# Reading a nanobody interface on a heme NO binding protein

The target is a heme NO binding protein from Flavobacteriia, and the sequence shown may be only one domain of it. Proteins of this family are known for sensing nitric oxide through a bound heme. The binder is a nanobody, a single antibody domain that reaches its target mainly through its loops, called CDRs.

Target sequence: MKGIVFTEFLQMVEDAHDYELVDQIINDVDPESEGVYTAVGTYSHTEIVALVVAYAQRSEQEVGEVLRKFGHHLLMVFHKSYPEFFEPNPTAFDLFSSIDNYIHIEVAKLYPDAELPRFEINKKTSGEMVMTYTSERKMSDLALGLIEKTLEHYKEDANIQRDFLNEDGSLVRFTITAQ

Starting nanobody sequence: QVQLVESGGGLVQAGDSLRLSCAASGRTDILFAMAWFRQAPGKEREFVAAIERKSNVSYYADSVRGRFTISKDNAKNTVNLRMNSLKSEDTAIYYCAARKKGSYYYLYDPDDYDYWGQGTQVTVSS

Residues are numbered sequentially along each chain, not by an antibody scheme.

## The site and the starting contacts

The target offers an edge strand running from Ala158 to Phe164, flanked by helices that carry Arg68, Asp141 and Leu144. In the starting model, the nanobody's CDR2 pairs with that strand, backbone to backbone, while its CDR3 reaches over the helices and the strand's far end.

The shifts in binding described here are estimates from a computational model that scores predicted interfaces; the structures are predicted too, and nothing has been measured. Each variant is compared with the parent sequence, the best design so far. Replacements are carried forward only when the modelled interaction gets stronger.

## CDR2 along the target's strand

What happens when Tyr59 in CDR2 becomes a polar, ringless residue, Tyr59→Gln? The modelled interaction gets much weaker, and the model no longer settles on a reliable placement. In the parent sequence, Tyr59 hydrogen-bonds to the target's Arg162 and lies against Arg162 and Phe164. Gln is polar but has no aromatic ring, which is probably what is missed.

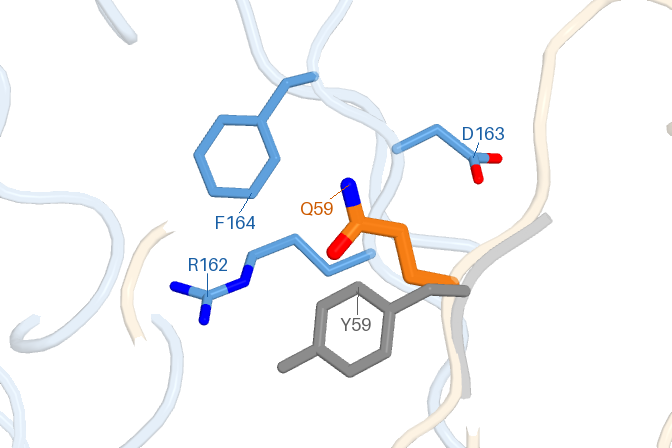
Tyr59→Gln in close-up, with the old side chain in gray, the new one in orange and target residues Arg162, Asp163 and Phe164 in blue. Throughout, dashed lines are the polar contacts of just the one model drawn; the description keeps to bonds found in a majority of the models.

What if two neighbors change together, Ser58→Gln and Tyr59→Pro? This pair is computed to be strongly unfavorable, again without a trustworthy pose. The backbone of Ser58 hydrogen-bonds with the backbones of Ile160 and Arg162, next to the Tyr59 contacts. Pro is a likely culprit, since it is rigid and lacks both ring and hydroxyl, but the pair cannot be separated.

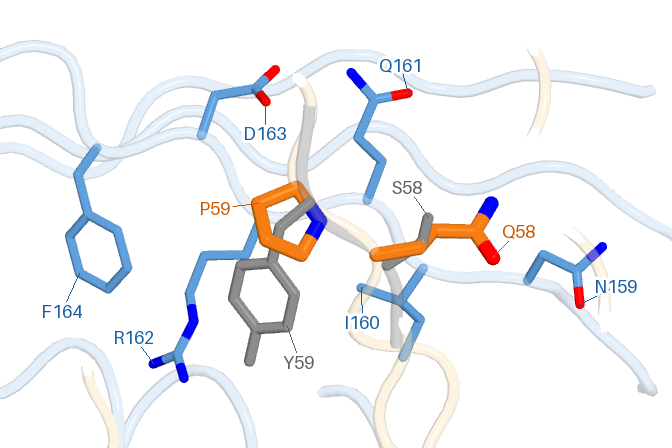
Ser58→Gln and Tyr59→Pro, the variant laid onto the parent's pose, near target residues Asn159 to Phe164.

Could a negative charge at position 59 pair with the target's Arg162, as in Tyr59→Asp? The modelled interaction gets far weaker, and the parent sequence stands. Opposite charges might suggest a good match with Arg162, yet the model finds no dependable arrangement. Asp is small and has no ring to rest against Arg162 and Phe164, so its charge apparently does not make up for the loss.

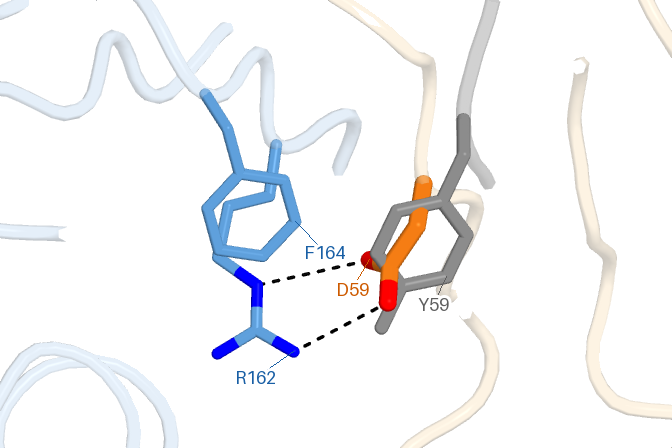
Tyr59→Asp in close-up, with target residues Arg162 and Phe164.

Does shortening an acid matter in CDR2, with Glu52→Asp? It is computed to be highly unfavorable. Glu52 forms a salt bridge with the target's Arg68, and Asp carries the same charge on a side chain one carbon shorter. The likely reading is that reach matters here as well as charge, although the variant has no confident model in which to check this.

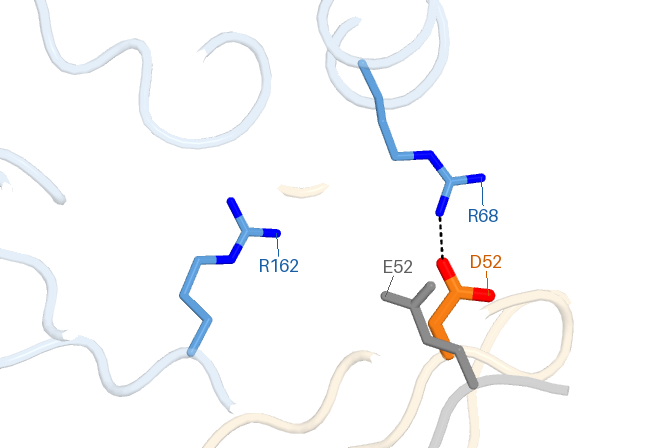
Glu52→Asp in close-up, with target residues Arg68 and Arg162.

What do Ser58→Arg and Tyr59→Phe do as a pair? The modelled interaction gets much weaker, and the binding arrangement is lost. Phe59 keeps the ring but not the hydroxyl that Tyr offers near Arg162, while Arg58 brings bulk and a positive charge close to that same arginine. Either change could be responsible, and this variant does not say which.

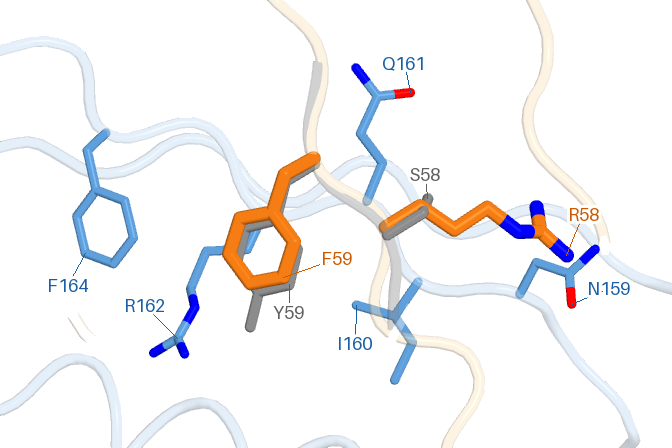
Ser58→Arg and Tyr59→Phe, the variant laid onto the parent's pose, near target residues Asn159, Ile160, Gln161, Arg162 and Phe164.

## CDR2 and CDR3 changed together

What follows when Asn56→Asp in CDR2 is combined with Tyr104→Asn in CDR3? The result is computed to be strongly unfavorable. The side chain of Asn56 hydrogen-bonds to the backbone of Ala158, and its own backbone pairs with Ile160. Tyr104 lies against Gly64, Asp141 and Arg162 and hydrogen-bonds to Arg68. One replacement swaps an amide for a charge and the other removes an aromatic ring, so the blame stays shared.

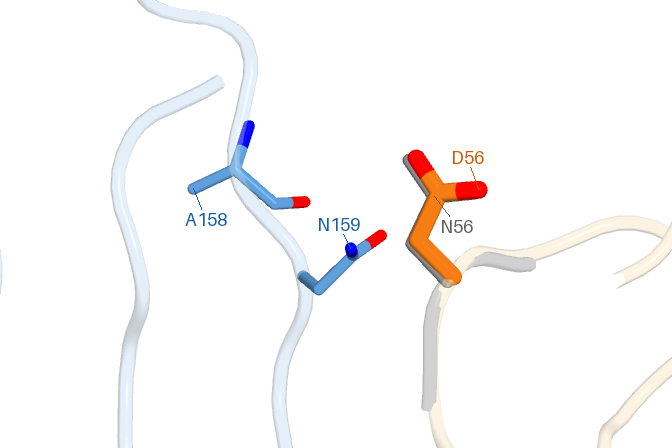
Asn56→Asp in close-up, with target residues Ala158 and Asn159.

And Asn56→Glu with Tyr59→Leu, both in CDR2? The modelled interaction gets far weaker, with no reliable pose. Glu56 is charged and longer than Asn, while Leu59 is greasy but neither aromatic nor able to hydrogen-bond through its side chain. The loss at position 59 fits the earlier single replacements there, though Glu56 may contribute.

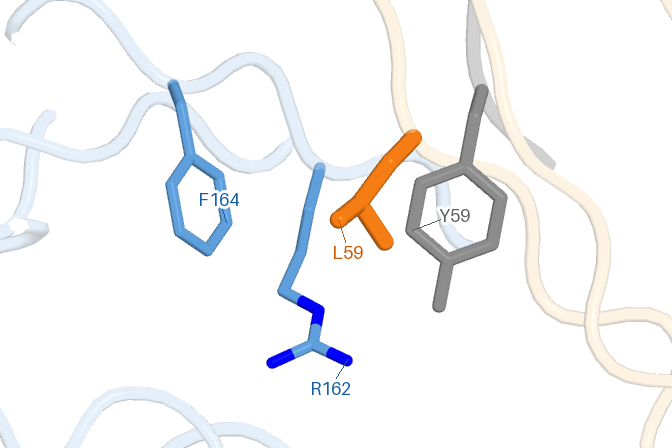
Tyr59→Leu in close-up, with target residues Arg162 and Phe164.

What if Asn56→Leu is paired with Ser58→Asn on the same strand? This variant, too, is computed to be very unfavorable. Leu56 cannot make the side-chain hydrogen bond that Asn56 makes to the backbone of Ala158, which may explain part of the drop. Asn58 is bulkier than Ser, but its share is unknown.

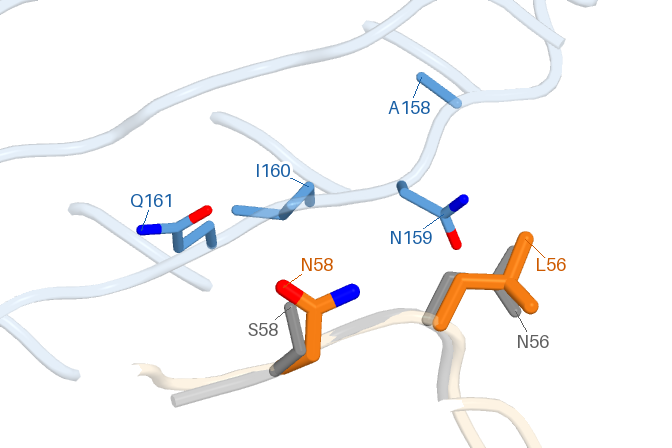
Asn56→Leu and Ser58→Asn in close-up, with target residues Ala158, Asn159, Ile160 and Gln161.

How does Val57→Thr in CDR2 combine with Tyr104→Phe in CDR3? The modelled interaction gets much weaker, and the parent sequence is still the starting design. Val57 sits against Leu144 and Ile160, a greasy pocket where Thr is more polar. Phe104 keeps its ring but lacks the hydroxyl available to Arg68. Both look like small changes, and their effects cannot be told apart.

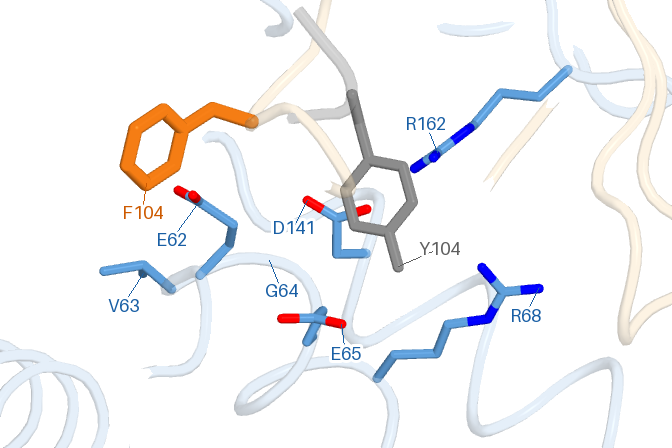
Tyr104→Phe in close-up, with target residues Glu62, Val63, Gly64, Glu65, Arg68, Asp141 and Arg162.

## CDR3 over the helices and the strand's end

What does a large aromatic residue do in place of the smallest one, Gly102→Tyr in CDR3? The modelled interaction gets stronger, and Tyr102 joins the parent sequence. Gly102 only grazes Glu62, whereas Tyr102 lies against Glu62, Gly64, Glu65, Arg68 and Asp141 and hydrogen-bonds to Asp141. A broad ring with a hydroxyl plausibly suits this mixed, polar surface.

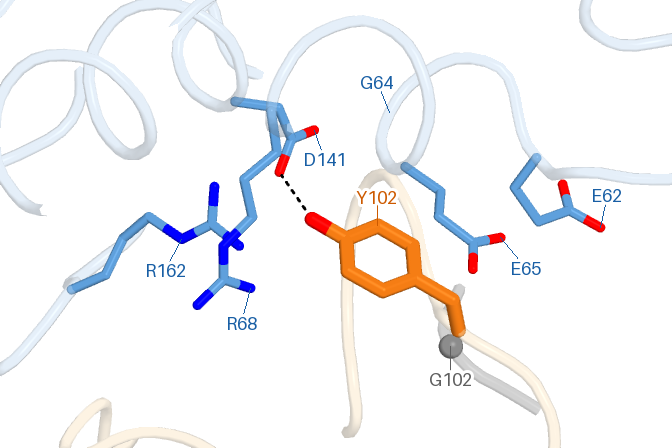
Gly102→Tyr in close-up, with target residues Glu62, Gly64, Glu65, Arg68, Asp141 and Arg162.

What does Tyr105→Lys, further along CDR3, change? Very little: the modelled interaction stays about the same, and Tyr105 is kept. The original Tyr touches Phe164 only lightly, and Lys105 holds no lasting contact of its own. With so little to lose, a flat result is unsurprising.

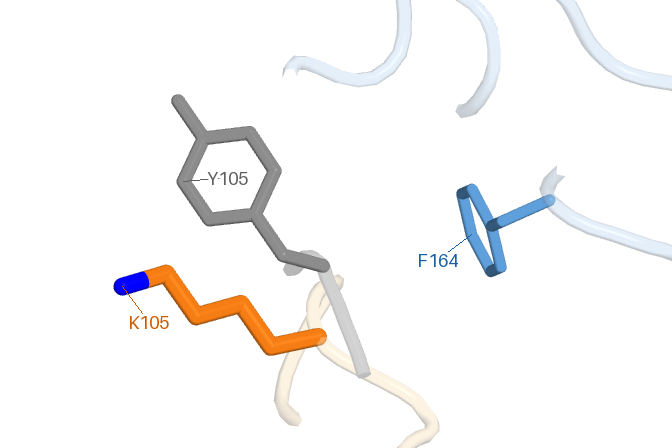
Tyr105→Lys in close-up, with target residue Phe164.

What if Tyr105→Lys comes together with Tyr104→Gly? The pair is computed to be favorable, and both replacements are carried forward. Tyr104 gives up its contacts with Val63, Gly64 and Asp141, leaving Gly104 with only light touches. Lys105 now lies against Phe164 and Asp168, and its side chain hydrogen-bonds to the backbones of Glu167 and Asp168. Lys105 alone brought no gain, so Gly104 seems to matter, perhaps because its small size leaves the loop freer; Gly104 alone is untested.

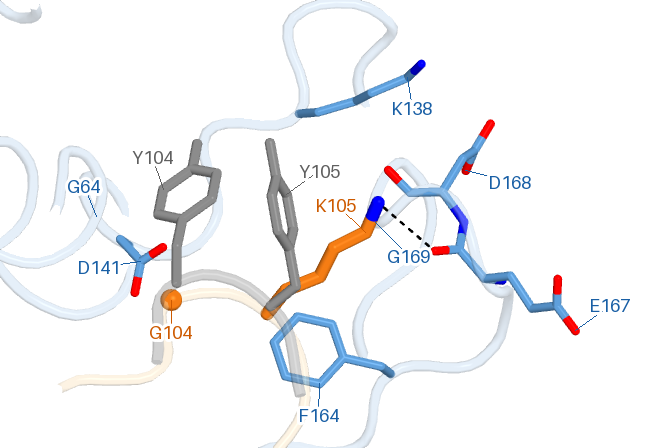
Tyr104→Gly and Tyr105→Lys in close-up, with target residues Gly64, Lys138, Asp141, Phe164, Glu167, Asp168 and Gly169.

What happens when Glu52→Gly in CDR2 is joined by Tyr106→Thr in CDR3? The modelled interaction gets far weaker, and no dependable pose remains. Gly52 cannot form the salt bridge to Arg68. Tyr106 had rested against Phe164 and Glu167, with side-chain hydrogen bonds to the backbones of Asn166, Glu167 and Asp168. The lost charge at position 52 is a reasonable suspect, but not an isolated one.

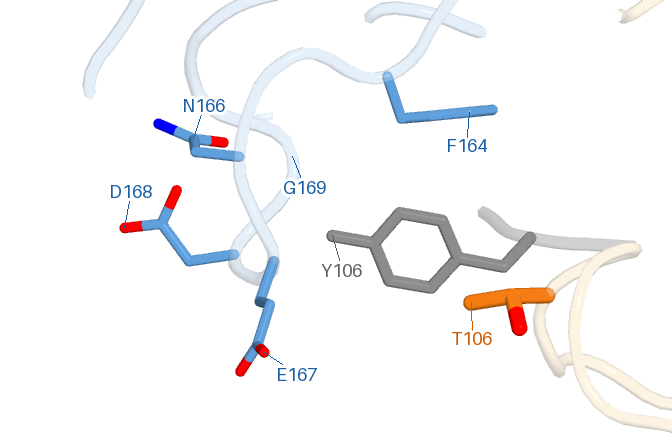
Tyr106→Thr, the variant laid onto the parent's pose, near target residues Phe164, Asn166, Glu167, Asp168 and Gly169.

Can the neighboring pair Tyr106→Ala and Leu107→Ile work in CDR3? It is computed to be favorable, and both replacements enter the parent sequence. Ala106 loses all of Tyr106's contacts, and position 107 has no steady contact before or after. Elsewhere, the binder's Tyr108 now lies against Phe164 and hydrogen-bonds to its backbone, and Lys105 gains contact with Glu167. Against that, Tyr59 no longer touches Phe164, and Lys105 loses its hydrogen bond to Asp168. Perhaps the smaller Ala106 makes room for Tyr108.

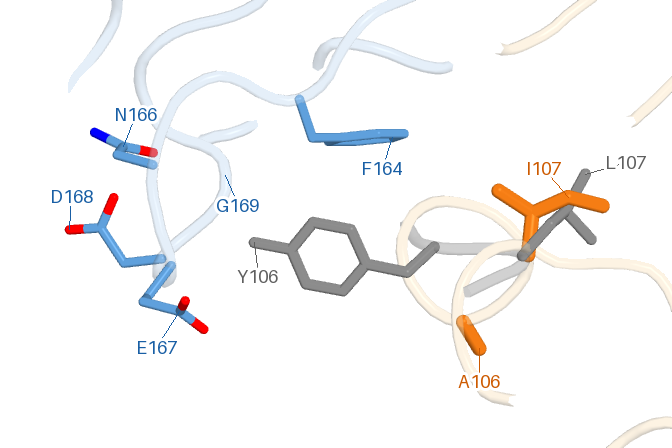
Tyr106→Ala and Leu107→Ile in close-up, with target residues Phe164, Asn166, Glu167, Asp168 and Gly169.

Would a bigger ring serve better at position 102, with Tyr102→Trp? The modelled interaction gets weaker, so Tyr102 stays. Trp102 still lies against Glu62, Gly64, Glu65 and Asp141, but it loses contact with Arg68 and the hydrogen bonds to Arg68 and Asp141. Trp has no hydroxyl, which probably accounts for much of this.

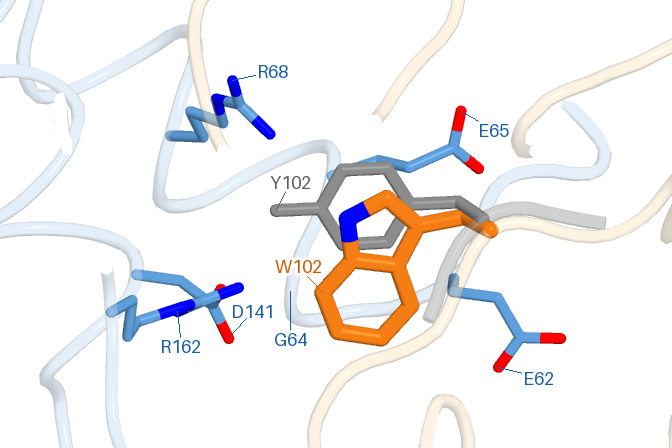
Tyr102→Trp in close-up, with target residues Glu62, Gly64, Glu65, Arg68, Asp141 and Arg162.

Does the charge at position 105 matter, as tested by Lys105→Val? The modelled interaction is essentially unchanged, and Lys105 is retained. Val105 still rests against Phe164 and Glu167 but gives up the salt bridge with Glu167. That charge pair therefore seems to add little in the model, perhaps because greasy contact makes up for it.

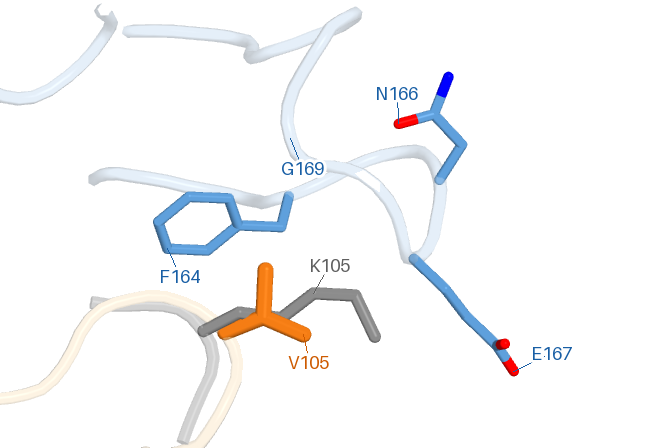
Lys105→Val in close-up, with target residues Phe164, Asn166, Glu167 and Gly169.

## CDR2 at Ser58 again

What does one extra methyl group do in Ser58→Thr? There is no real change in the modelled interaction, and Ser58 remains. Thr58 keeps the backbone hydrogen bonds with Ile160 and Arg162. Around it, the side chain of Asn56 trades its hydrogen bond to Ala158 for contact with Asn159, and the binder's Arg65 loses a hydrogen bond to Thr175. Thr is close to Ser in size and polarity, which fits the flat result.

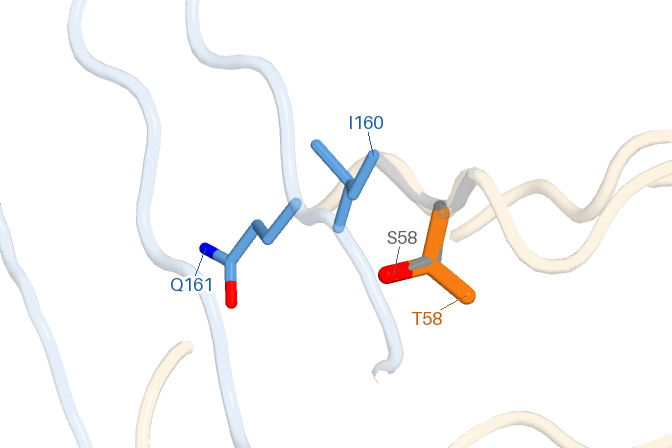
Ser58→Thr in close-up, with target residues Ile160 and Gln161.

## CDR3 at Tyr102 again

What if position 102 turns purely greasy, with Tyr102→Leu? The modelled interaction gets much weaker, and the parent sequence keeps Tyr102. Leu102 manages only a slight touch on Glu62, and the binder's Arg65 also loses its hydrogen bond to Thr175. Leu has neither ring nor hydroxyl, a likely reason for the size of the drop.

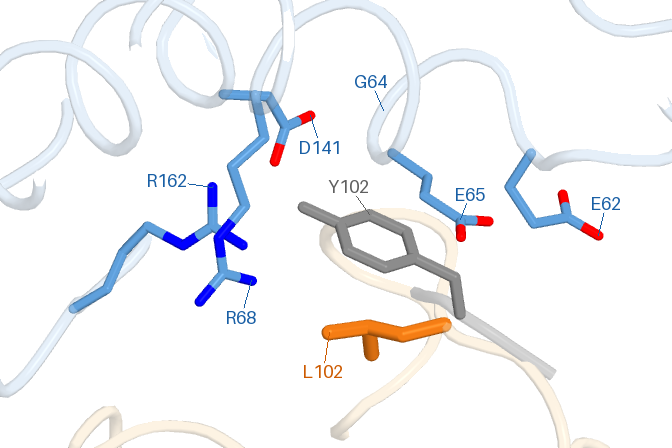
Tyr102→Leu in close-up, with target residues Glu62, Gly64, Glu65, Arg68, Asp141 and Arg162.

## The whole interface

The best design overall carries Gly102→Tyr, Tyr104→Gly, Tyr105→Lys, Tyr106→Ala and Leu107→Ile, all in CDR3. Its predicted interaction is far stronger than that of the starting nanobody, and its interface is modelled with confidence.

Final nanobody sequence: QVQLVESGGGLVQAGDSLRLSCAASGRTDILFAMAWFRQAPGKEREFVAAIERKSNVSYYADSVRGRFTISKDNAKNTVNLRMNSLKSEDTAIYYCAARKKYSGKAIYDPDDYDYWGQGTQVTVSS

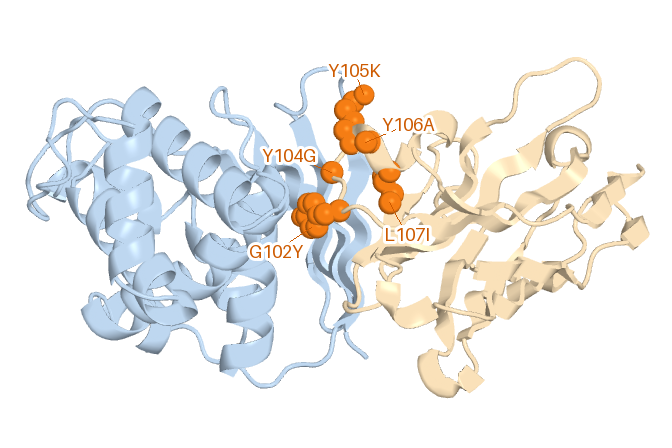
The whole final complex, target in pale blue and binder in pale orange, with the side chains that differ from the start as orange spheres.

## What this target wants from a binder

The predictions favor a CDR2 that stays close to its original form. Position 59 wants Tyr, for its ring and hydroxyl beside Arg162: Gln and Asp each fail alone, while Pro, Phe and Leu fail only in company. Position 52 wants the full length of Glu to reach Arg68. Ser58 accepts Thr; larger residues there appear only in failing pairs, so caution is sensible but the case is not closed. The same doubt covers Asn56 and Val57, whose contacts with Ala158, Ile160 and Leu144 still look worth keeping.

In CDR3, position 102 carries the clearest gain. It wants Tyr, which offers both a broad ring and hydrogen bonds to Arg68 and Asp141; Trp is weaker and Leu much weaker. Nearby, the binder's unchanged Lys101 forms a salt bridge with Glu62.

Beyond that, the predictions favor small residues at 104 and 106, at least in the combinations tried, with Lys105 and Tyr108 meeting Phe164 and Glu167. Val does about as well as Lys at 105. What to avoid is trading an aromatic residue at 59 or 102 for a ringless one, or shortening the acid that faces Arg68. A large side chain is not valuable in itself: giving up Tyr104 and Tyr106 accompanies predicted gains once other residues hold the surface.